# Editing a nanobody against a Clostridium DNA-binding protein

The target is a sigma factor-like helix-turn-helix DNA-binding protein from Clostridium.

Target sequence: MNNTAKRIKKYKELKADIVDIDIRLEDKEDKQLLEVRRAKELEVRRIENALTVLTDPHKEIIEEVLINNRNYSYMQERLNLSYSRVKQLEGIALKKMQKYLP

Starting nanobody, numbered sequentially rather than by an antibody scheme: EVQLVESGGGLVQPGRSLTLSCAASGFTVSFNTVGWYRQAPGKQRELVAAIYYDVIRYADSVKGRFTISRDNAKNSIYLQMNSLRPEDTALYYCAARKVFGPTELYWGQGTQVTVSS

Modelled complex:
């Protein structure tokens, strides 16, 4: 799996982890947990910044397939495109985002 | 400087509804975990609801009755409290954990909610 795609797929999980960390930190301070939280927050912001360089249909493909975990057949029907064309557009989108996810 | 100002508390009868508001300044609610906590006399402060982006968490005791929401344009969060019970009586606090620089937890002054006949 593409490393950039792997990072983007974690977007929802990262946000959920941050909320759970913030609830735990309300009860007691934990320097290591604060550092973990900071790293996750930076990753969320990097993914969001990388998304800003995309326009549709690239952005929609990344959001639905990688973030919302839709299968490619959903995108094929939605965009009226072949599987190979959806994959090609995804690849172009990932290459554009990779510059902002080093 | 971070400021959180709660409003909307009051005295209500059991079974009624109340909406709490929290106006934030000094940070943006859309990018930070913000939430509602409550403390009844003689008890520890407890989480009521939290929101971060599109992620929402509720305490088990309020699920289905309370709804947290956010208005980014007003830089505010809200707590809609339905089907209020006497055990919901508490001082309700808006709280935020700002991440920029050293992570810090900020609290408002609180707004009192009293559920009584």
């Amino acid at each position: 799996m593409n490393n950039t795609a792997k990072r983007i797929k974690k977007y929802k999980e990262l946000k959920a982890d941050i909320v759970d960390i913030d609830i735990r930190l309300e009860d007691k301070e934990d320097k290591q947990l604060l550092e973990v939280r900071r790293a996750k927050e930076l990753e969320v912001r990097r993914i969001e910044n990388a998304l800003t360089v995309l326009t549709d249909p690239h952005k929609e493909i990344i959001e639905e397939v990688l973030i919302n975990n839709r299968n490619y057949s959903y995108m094929q029907e939605r965009l009226n495109l072949s599987y190979s064309r959806v994959k090609q557009l995804e690849g172009i989108a990932l290459k554009k985002m990779q510059k902002y996810l080093p | 400087e971070v400021q959180l100002v709660e409003s909307g508390g009051g005295l209500v009868q059991p079974g009624r509804s109340l909406t709490l508001s929290c106006a934030a300044s000094g940070f943006t609610v859309s990018f930070n975990t913000v939430g509602w906590y409550r403390q009844a006399p003689g008890k520890q402060r407890e989480l009521v609801a939290a929101i971060y982006y599109d992620v929402i968490r509720y305490a088990d005791s309020v699920k289905g009755r309370f709804t947290i929401s956010r208005d980014n344009a007003k830089n505010s969060i809200y707590l809609q409290m339905n089907s209020l019970r006497p055990e919901d009586t508490a001082l309700y606090y808006c709280a935020a954990r700002k991440v920029f620089g050293p992570t810090e937890l900020y609290w408002g002054q609180g707004t009192q909610v009293t559920v009584s006949s």

Every structure and binding outcome here comes from prediction, not measurement.

## Design 1: Y52H+Y53K

The predicted effect of Y52H+Y53K on binding, judged against the starting nanobody, is a reduction. In the binder's CDR2, Y52 rests against target K15, I18 and V19, while Y53 contacts target K15 and V44 and hydrogen-bonds to E48. The variant cannot be placed reliably, but histidine offers less packing surface, and lysine may repel target K15. The starting nanobody remains the current lead.

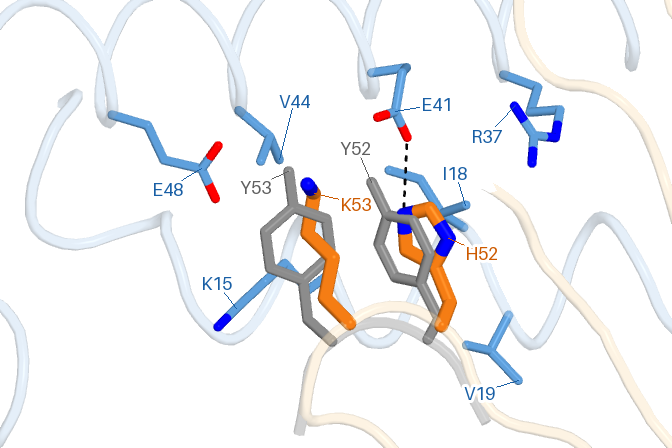
Y52H+Y53K near target K15, I18, V19 and E48, with old side chains gray, new ones orange and target residues blue. Dashes in these pictures mark polar contacts in a single prediction; the text counts only contacts that most of the models share.

## Design 2: V55F+R97G+G101D

The binder is altered by V55F+R97G+G101D, and its predicted grip loosens. Beforehand, binder V55 touches target K15, A16 and V19, binder R97 forms a salt bridge with target D22, and the binder's G101 backbone hydrogen-bonds to target R38. No dependable pose emerges afterward. Glycine cannot replace the salt bridge, but any of these edits could be responsible, and none is kept.

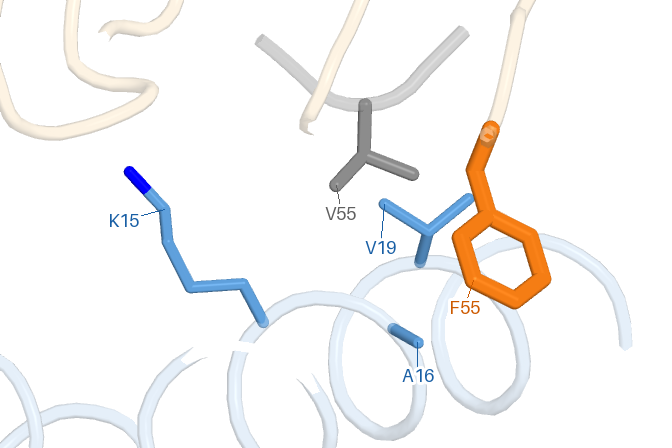
V55F beside target K15, A16 and V19.

## Design 3: G101K

As far as predicted binding goes, G101K is neutral. This CDR3 position gives up its backbone hydrogen bond to target R38, and the lysine finds no lasting partner. Binder R97 also loses its hydrogen bond to the backbone of target L25. Both bonds seem dispensable here, and the current lead is unchanged.

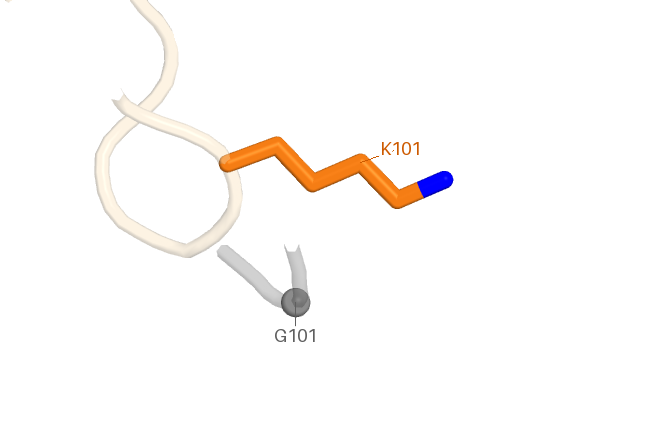
G101K, with the old binder laid onto the new pose and no target residue near enough to draw.

## Design 4: F31R+V99W

On this prediction, F31R+V99W would make binding stronger. In CDR1, F31 lies against target R45, whereas arginine forms a salt bridge with target E48, despite the like charge of R45 nearby. In CDR3, valine's contacts with target R37 and E41 give way to tryptophan's with E41, L42 and R45, and binder G101 loses its bond to target R38. The new charge pair or the broader side chain could supply the gain. This design becomes the current lead.

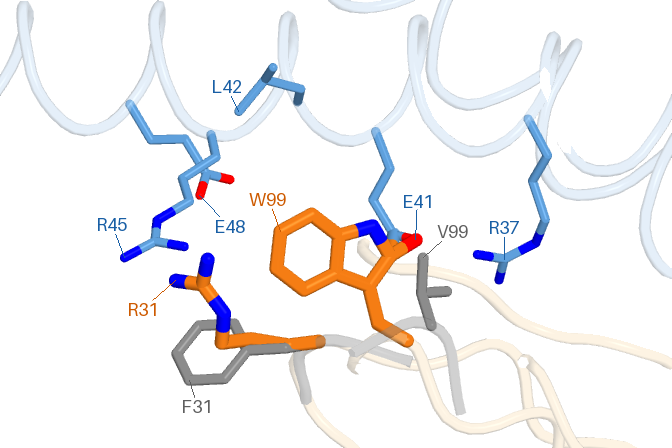
F31R+V99W among target R37, E41, L42, R45 and E48.

## Design 5: Y53Q+V55Y+R97Y

As a result of Y53Q+V55Y+R97Y, much predicted affinity is lost. The edits remove the ring lying against target K15 and V44, enlarge the valine beside target A16 and V19, and take away the charge paired with target D22. Crowding and the missing salt bridge are plausible causes, though the variant's placement is too uncertain to tell. The current lead stands.

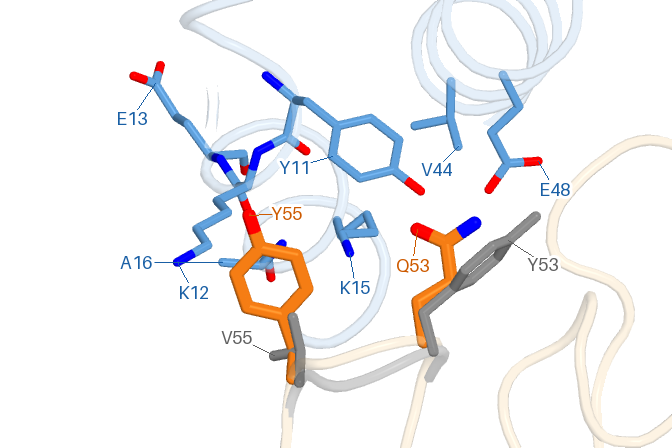
Y53Q+V55Y laid onto the earlier pose, near target K15, A16, V44 and E48.

## Design 6: Y53D

Judged against the current lead, the effect of Y53D on predicted binding is an improvement. The tyrosine's packing and its hydrogen bond to target E48 are exchanged for a salt bridge with target K15, which binder D54 already engages. A second carboxylate appears to suit this lysine better than a ring does.

Nearby contacts shift too. Binder A50 reaches target I23, binder W99 replaces Y52 against target I18, and binder R97 bonds to the backbone of target E26, while binder R57 leaves target V19. Y53D is carried forward.

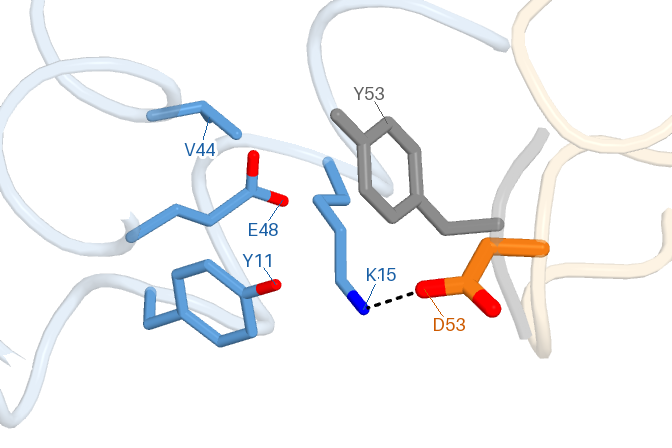
Y53D with target Y11, K15, V44 and E48.

## Design 7: L105S

L105S alters the binder but keeps its modelled grip about as it was. Leucine at this CDR3 position leans on target E26, and serine hydrogen-bonds to it instead. Binder R97 trades its backbone bond for salt bridges with target E26 and E29, while binder F100 loses touch with target E41. Gains and losses may cancel, and the edit is not adopted.

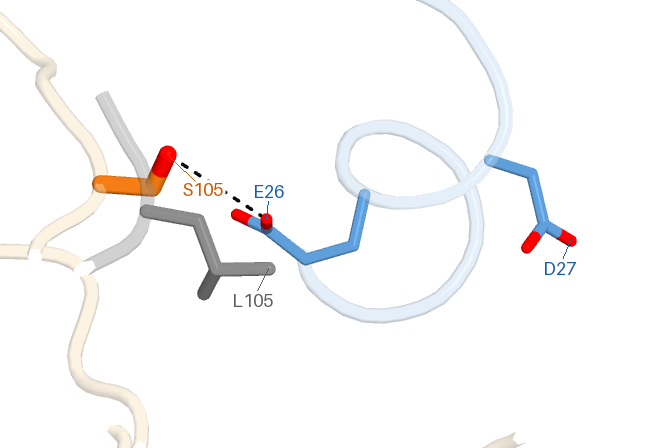
L105S beside target E26 and D27.

## Design 8: R31E+R97H+F100Y

For predicted binding, R31E+R97H+F100Y is highly detrimental. R31E reverses the charge facing target E48. R97H leaves target D22 a shorter, mostly uncharged partner, and F100Y adds a hydroxyl to a ring lying among target R38, E41, L42 and R45. With no trustworthy pose for the variant, broken salt bridges are only a likely explanation. All three edits are dropped.

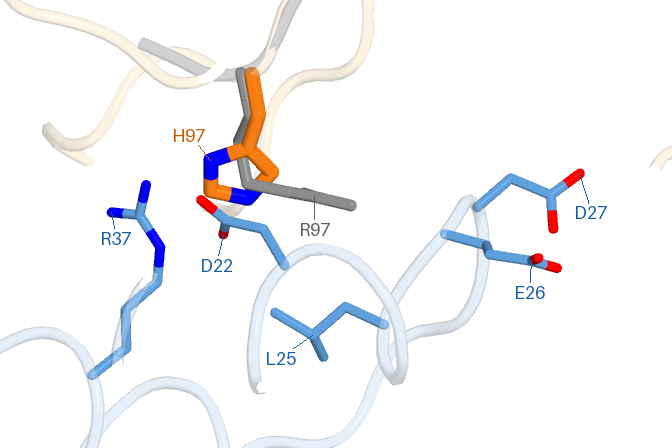
R97H laid onto the earlier pose, near target D22, L25, E26 and R37.

## Design 9: R31E+W99V

By this prediction, R31E+W99V would make binding weaker. Glutamate loses the arginine's salt bridge to target E48 and settles on no other partner. Valine retains only target E41 from the tryptophan's contacts with I18, E41 and V44. Binder D53 also ends up near the like-charged target E48. The costs of the two edits cannot be separated here, and the current lead stays.

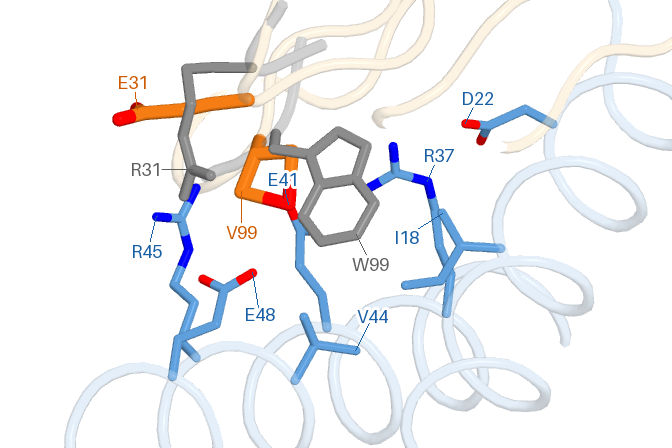
R31E+W99V among target I18, E41, V44, R45 and E48.

## Design 10: R57Y

With R57Y, computed affinity toward the target is lost. Tyrosine preserves this CDR2 position's contact with target I23 but cannot reproduce its salt bridge with target D20, which suggests that the charge matters. Binder A50 and L105 also slip away from target I23 and E26, respectively. Arginine is retained.

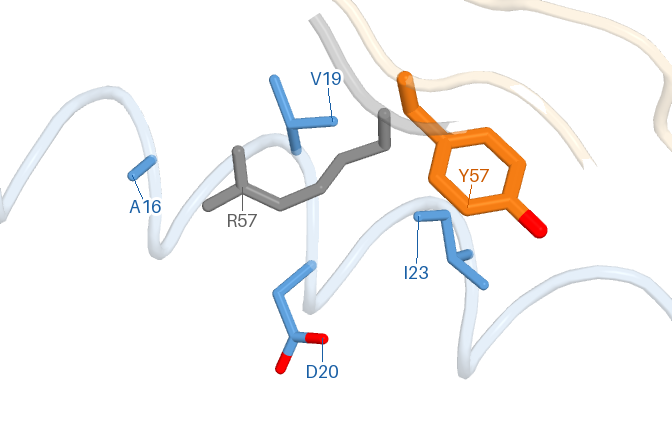
R57Y beside target A16, V19, D20 and I23.

## Design 11: T33A

The predicted effect of T33A, relative to the current lead, is a large reduction in binding. This CDR1 threonine both nestles against target D22 and hydrogen-bonds to it. Alanine is smaller and has no hydroxyl, and the variant finds no convincing placement. Threonine stays, apparently an anchor despite its modest size.

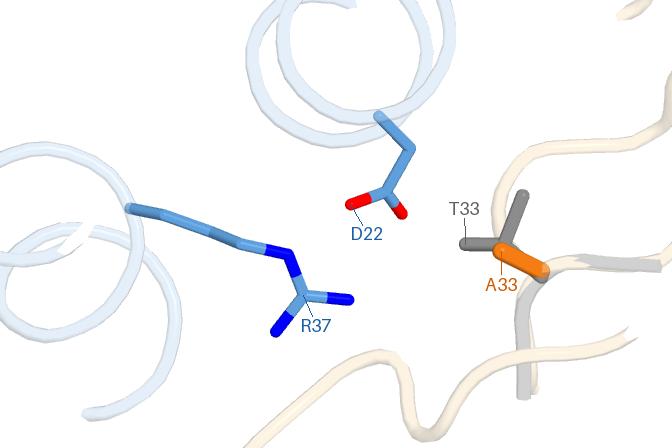
T33A laid onto the earlier pose, with target D22 and R37.

## Design 12: D53F

Altering the binder by D53F loosens its predicted grip. Phenylalanine lies against target K15 and E48 but forfeits the salt bridge to K15, and binder W99 loses target I18 and V44. Both tyrosine and phenylalanine trail aspartate, which supports the inference that charge pairing is worth more here than aromatic packing. The current lead keeps D53.

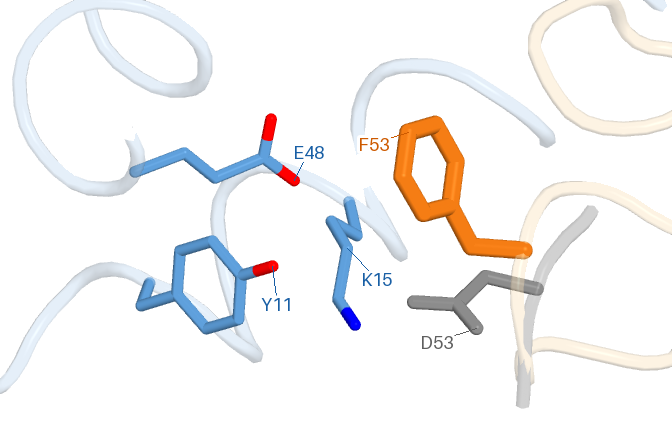
D53F with target Y11, K15 and E48.

## Design 13: W99V+E104S+L105S

As far as modelled binding goes, W99V+E104S+L105S is greatly beneficial. Where tryptophan touches target I18, E41 and V44, valine sits against R37, R38 and E41, and its backbone hydrogen-bonds to R38. Binder E104 has no stable contact, and its serine replacement only grazes target L34 and R38. Binder S105 swaps leucine's packing for a hydrogen bond to target E26. Elsewhere, binder Y52 regains target I18 and bonds to E41, and binder R97 is no longer near the positive target R37.

L105S alone is neutral in design 7, and W99V is part of a loss in design 9. The gain may therefore come from E104S or from the CDR3 edits acting together. This design becomes the current lead.

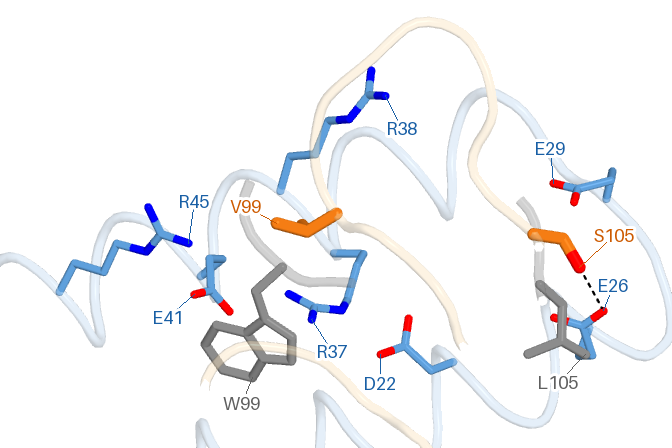
W99V+L105S among target E26, E29, R37, R38 and E41.

## Design 14: T33S

On this prediction, T33S would make binding much weaker. Serine keeps the hydrogen bond to target D22 but loses the packing against it. Binder Y52 also loses its bond to target E41, and several CDR3 contacts rearrange. A hydroxyl alone seems insufficient, perhaps because threonine's methyl group helps seat the binder. The edit is discarded.

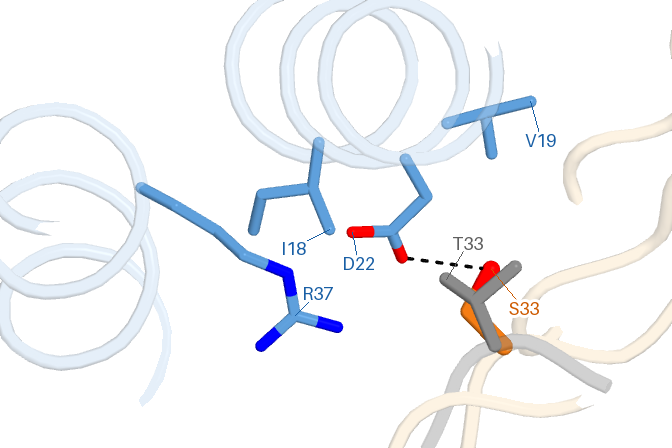
T33S near target I18, V19, D22 and R37.

## Design 15: S105A

As a result of S105A, a great deal of predicted affinity is lost. Alanine cannot hydrogen-bond to target E26 as serine does, and scarcely reaches it. Binder R97 loses its salt bridge with target E29, and binder V99 its backbone bond to target R38. The position seems to need real contact with target E26, whether through leucine's bulk or serine's hydroxyl. Serine stays.

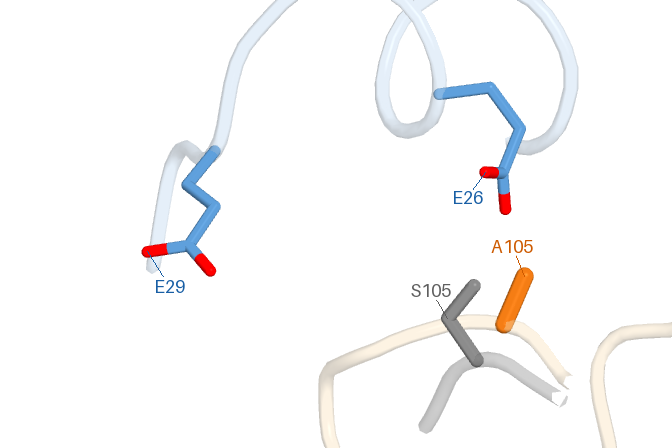
S105A beside target E26 and E29.

## Design 16: D54W+V99E

Against the current lead, the computed effect of D54W+V99E is a sharp reduction in binding. Tryptophan abandons the salt bridge with target K15 and rests on K12. Glutamate gives up valine's contacts with target R37 and R38, gaining a salt bridge to R45 but lying against the like-charged E41. Binder F100 also loses target R38, E41 and L42. Either edit could do the damage, and neither is kept.

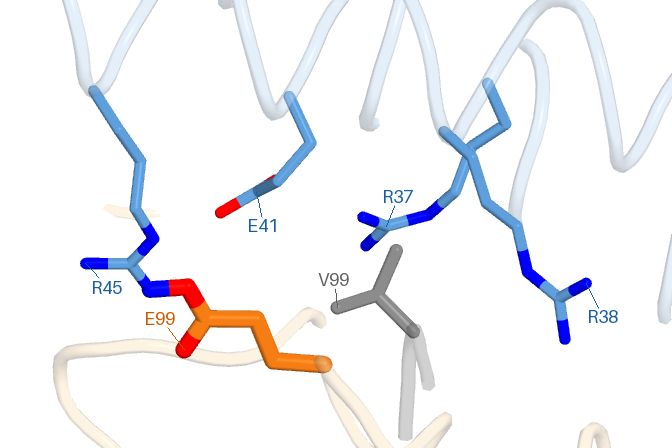
V99E among target R37, R38, E41 and R45.

## Design 17: R31L+T33P+S105P

The binder is altered by R31L+T33P+S105P, and its expected grip loosens greatly. The replaced side chains make polar bonds to target E48, D22 and E26, respectively, which their substitutes cannot form. Proline may also distort the loops, although the prediction yields no firm pose to show this. The current lead is unchanged.

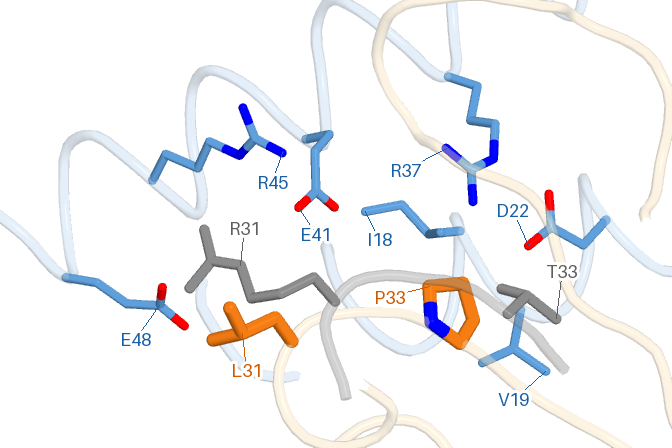
R31L+T33P near target D22, R37, R45 and E48.

## What the predictions favor

The best overall is design 13, which differs from the start by F31R+Y53D+E104S+L105S and is predicted to bind far better, with a confidently modelled interface.

Final sequence: EVQLVESGGGLVQPGRSLTLSCAASGFTVSRNTVGWYRQAPGKQRELVAAIYDDVIRYADSVKGRFTISRDNAKNSIYLQMNSLRPEDTALYYCAARKVFGPTSSYWGQGTQVTVSS

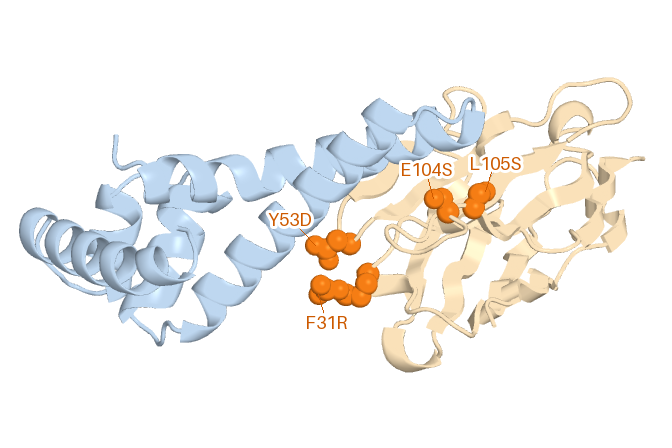
The whole final complex, with the target pale blue, the binder pale orange and side chains that differ from the start as orange spheres.

The predictions favor a binder that matches the charges along the target's helices. Aspartates at binder positions 53 and 54 pair with target K15. Arginine suits position 31 opposite target E48, position 57 opposite target D20, and position 97 among target D22, E26 and E29. Single edits support these preferences at 53 and 57, while the others rest on contacts and combined edits.

Small polar side chains also carry the interface: threonine at binder position 33 for both bonding and packing with target D22, and serine at 105 for target E26. Around them, binder L47, A50, Y52 and V55 cover the hydrophobic strip of target I18, V19 and I23, while binder V99 and F100 lie along target R37, R38, E41 and L42.

The predictions disfavor trimming binder T33 or S105, even by a single methyl or hydroxyl, and trading the binder's salt bridges for aromatic bulk.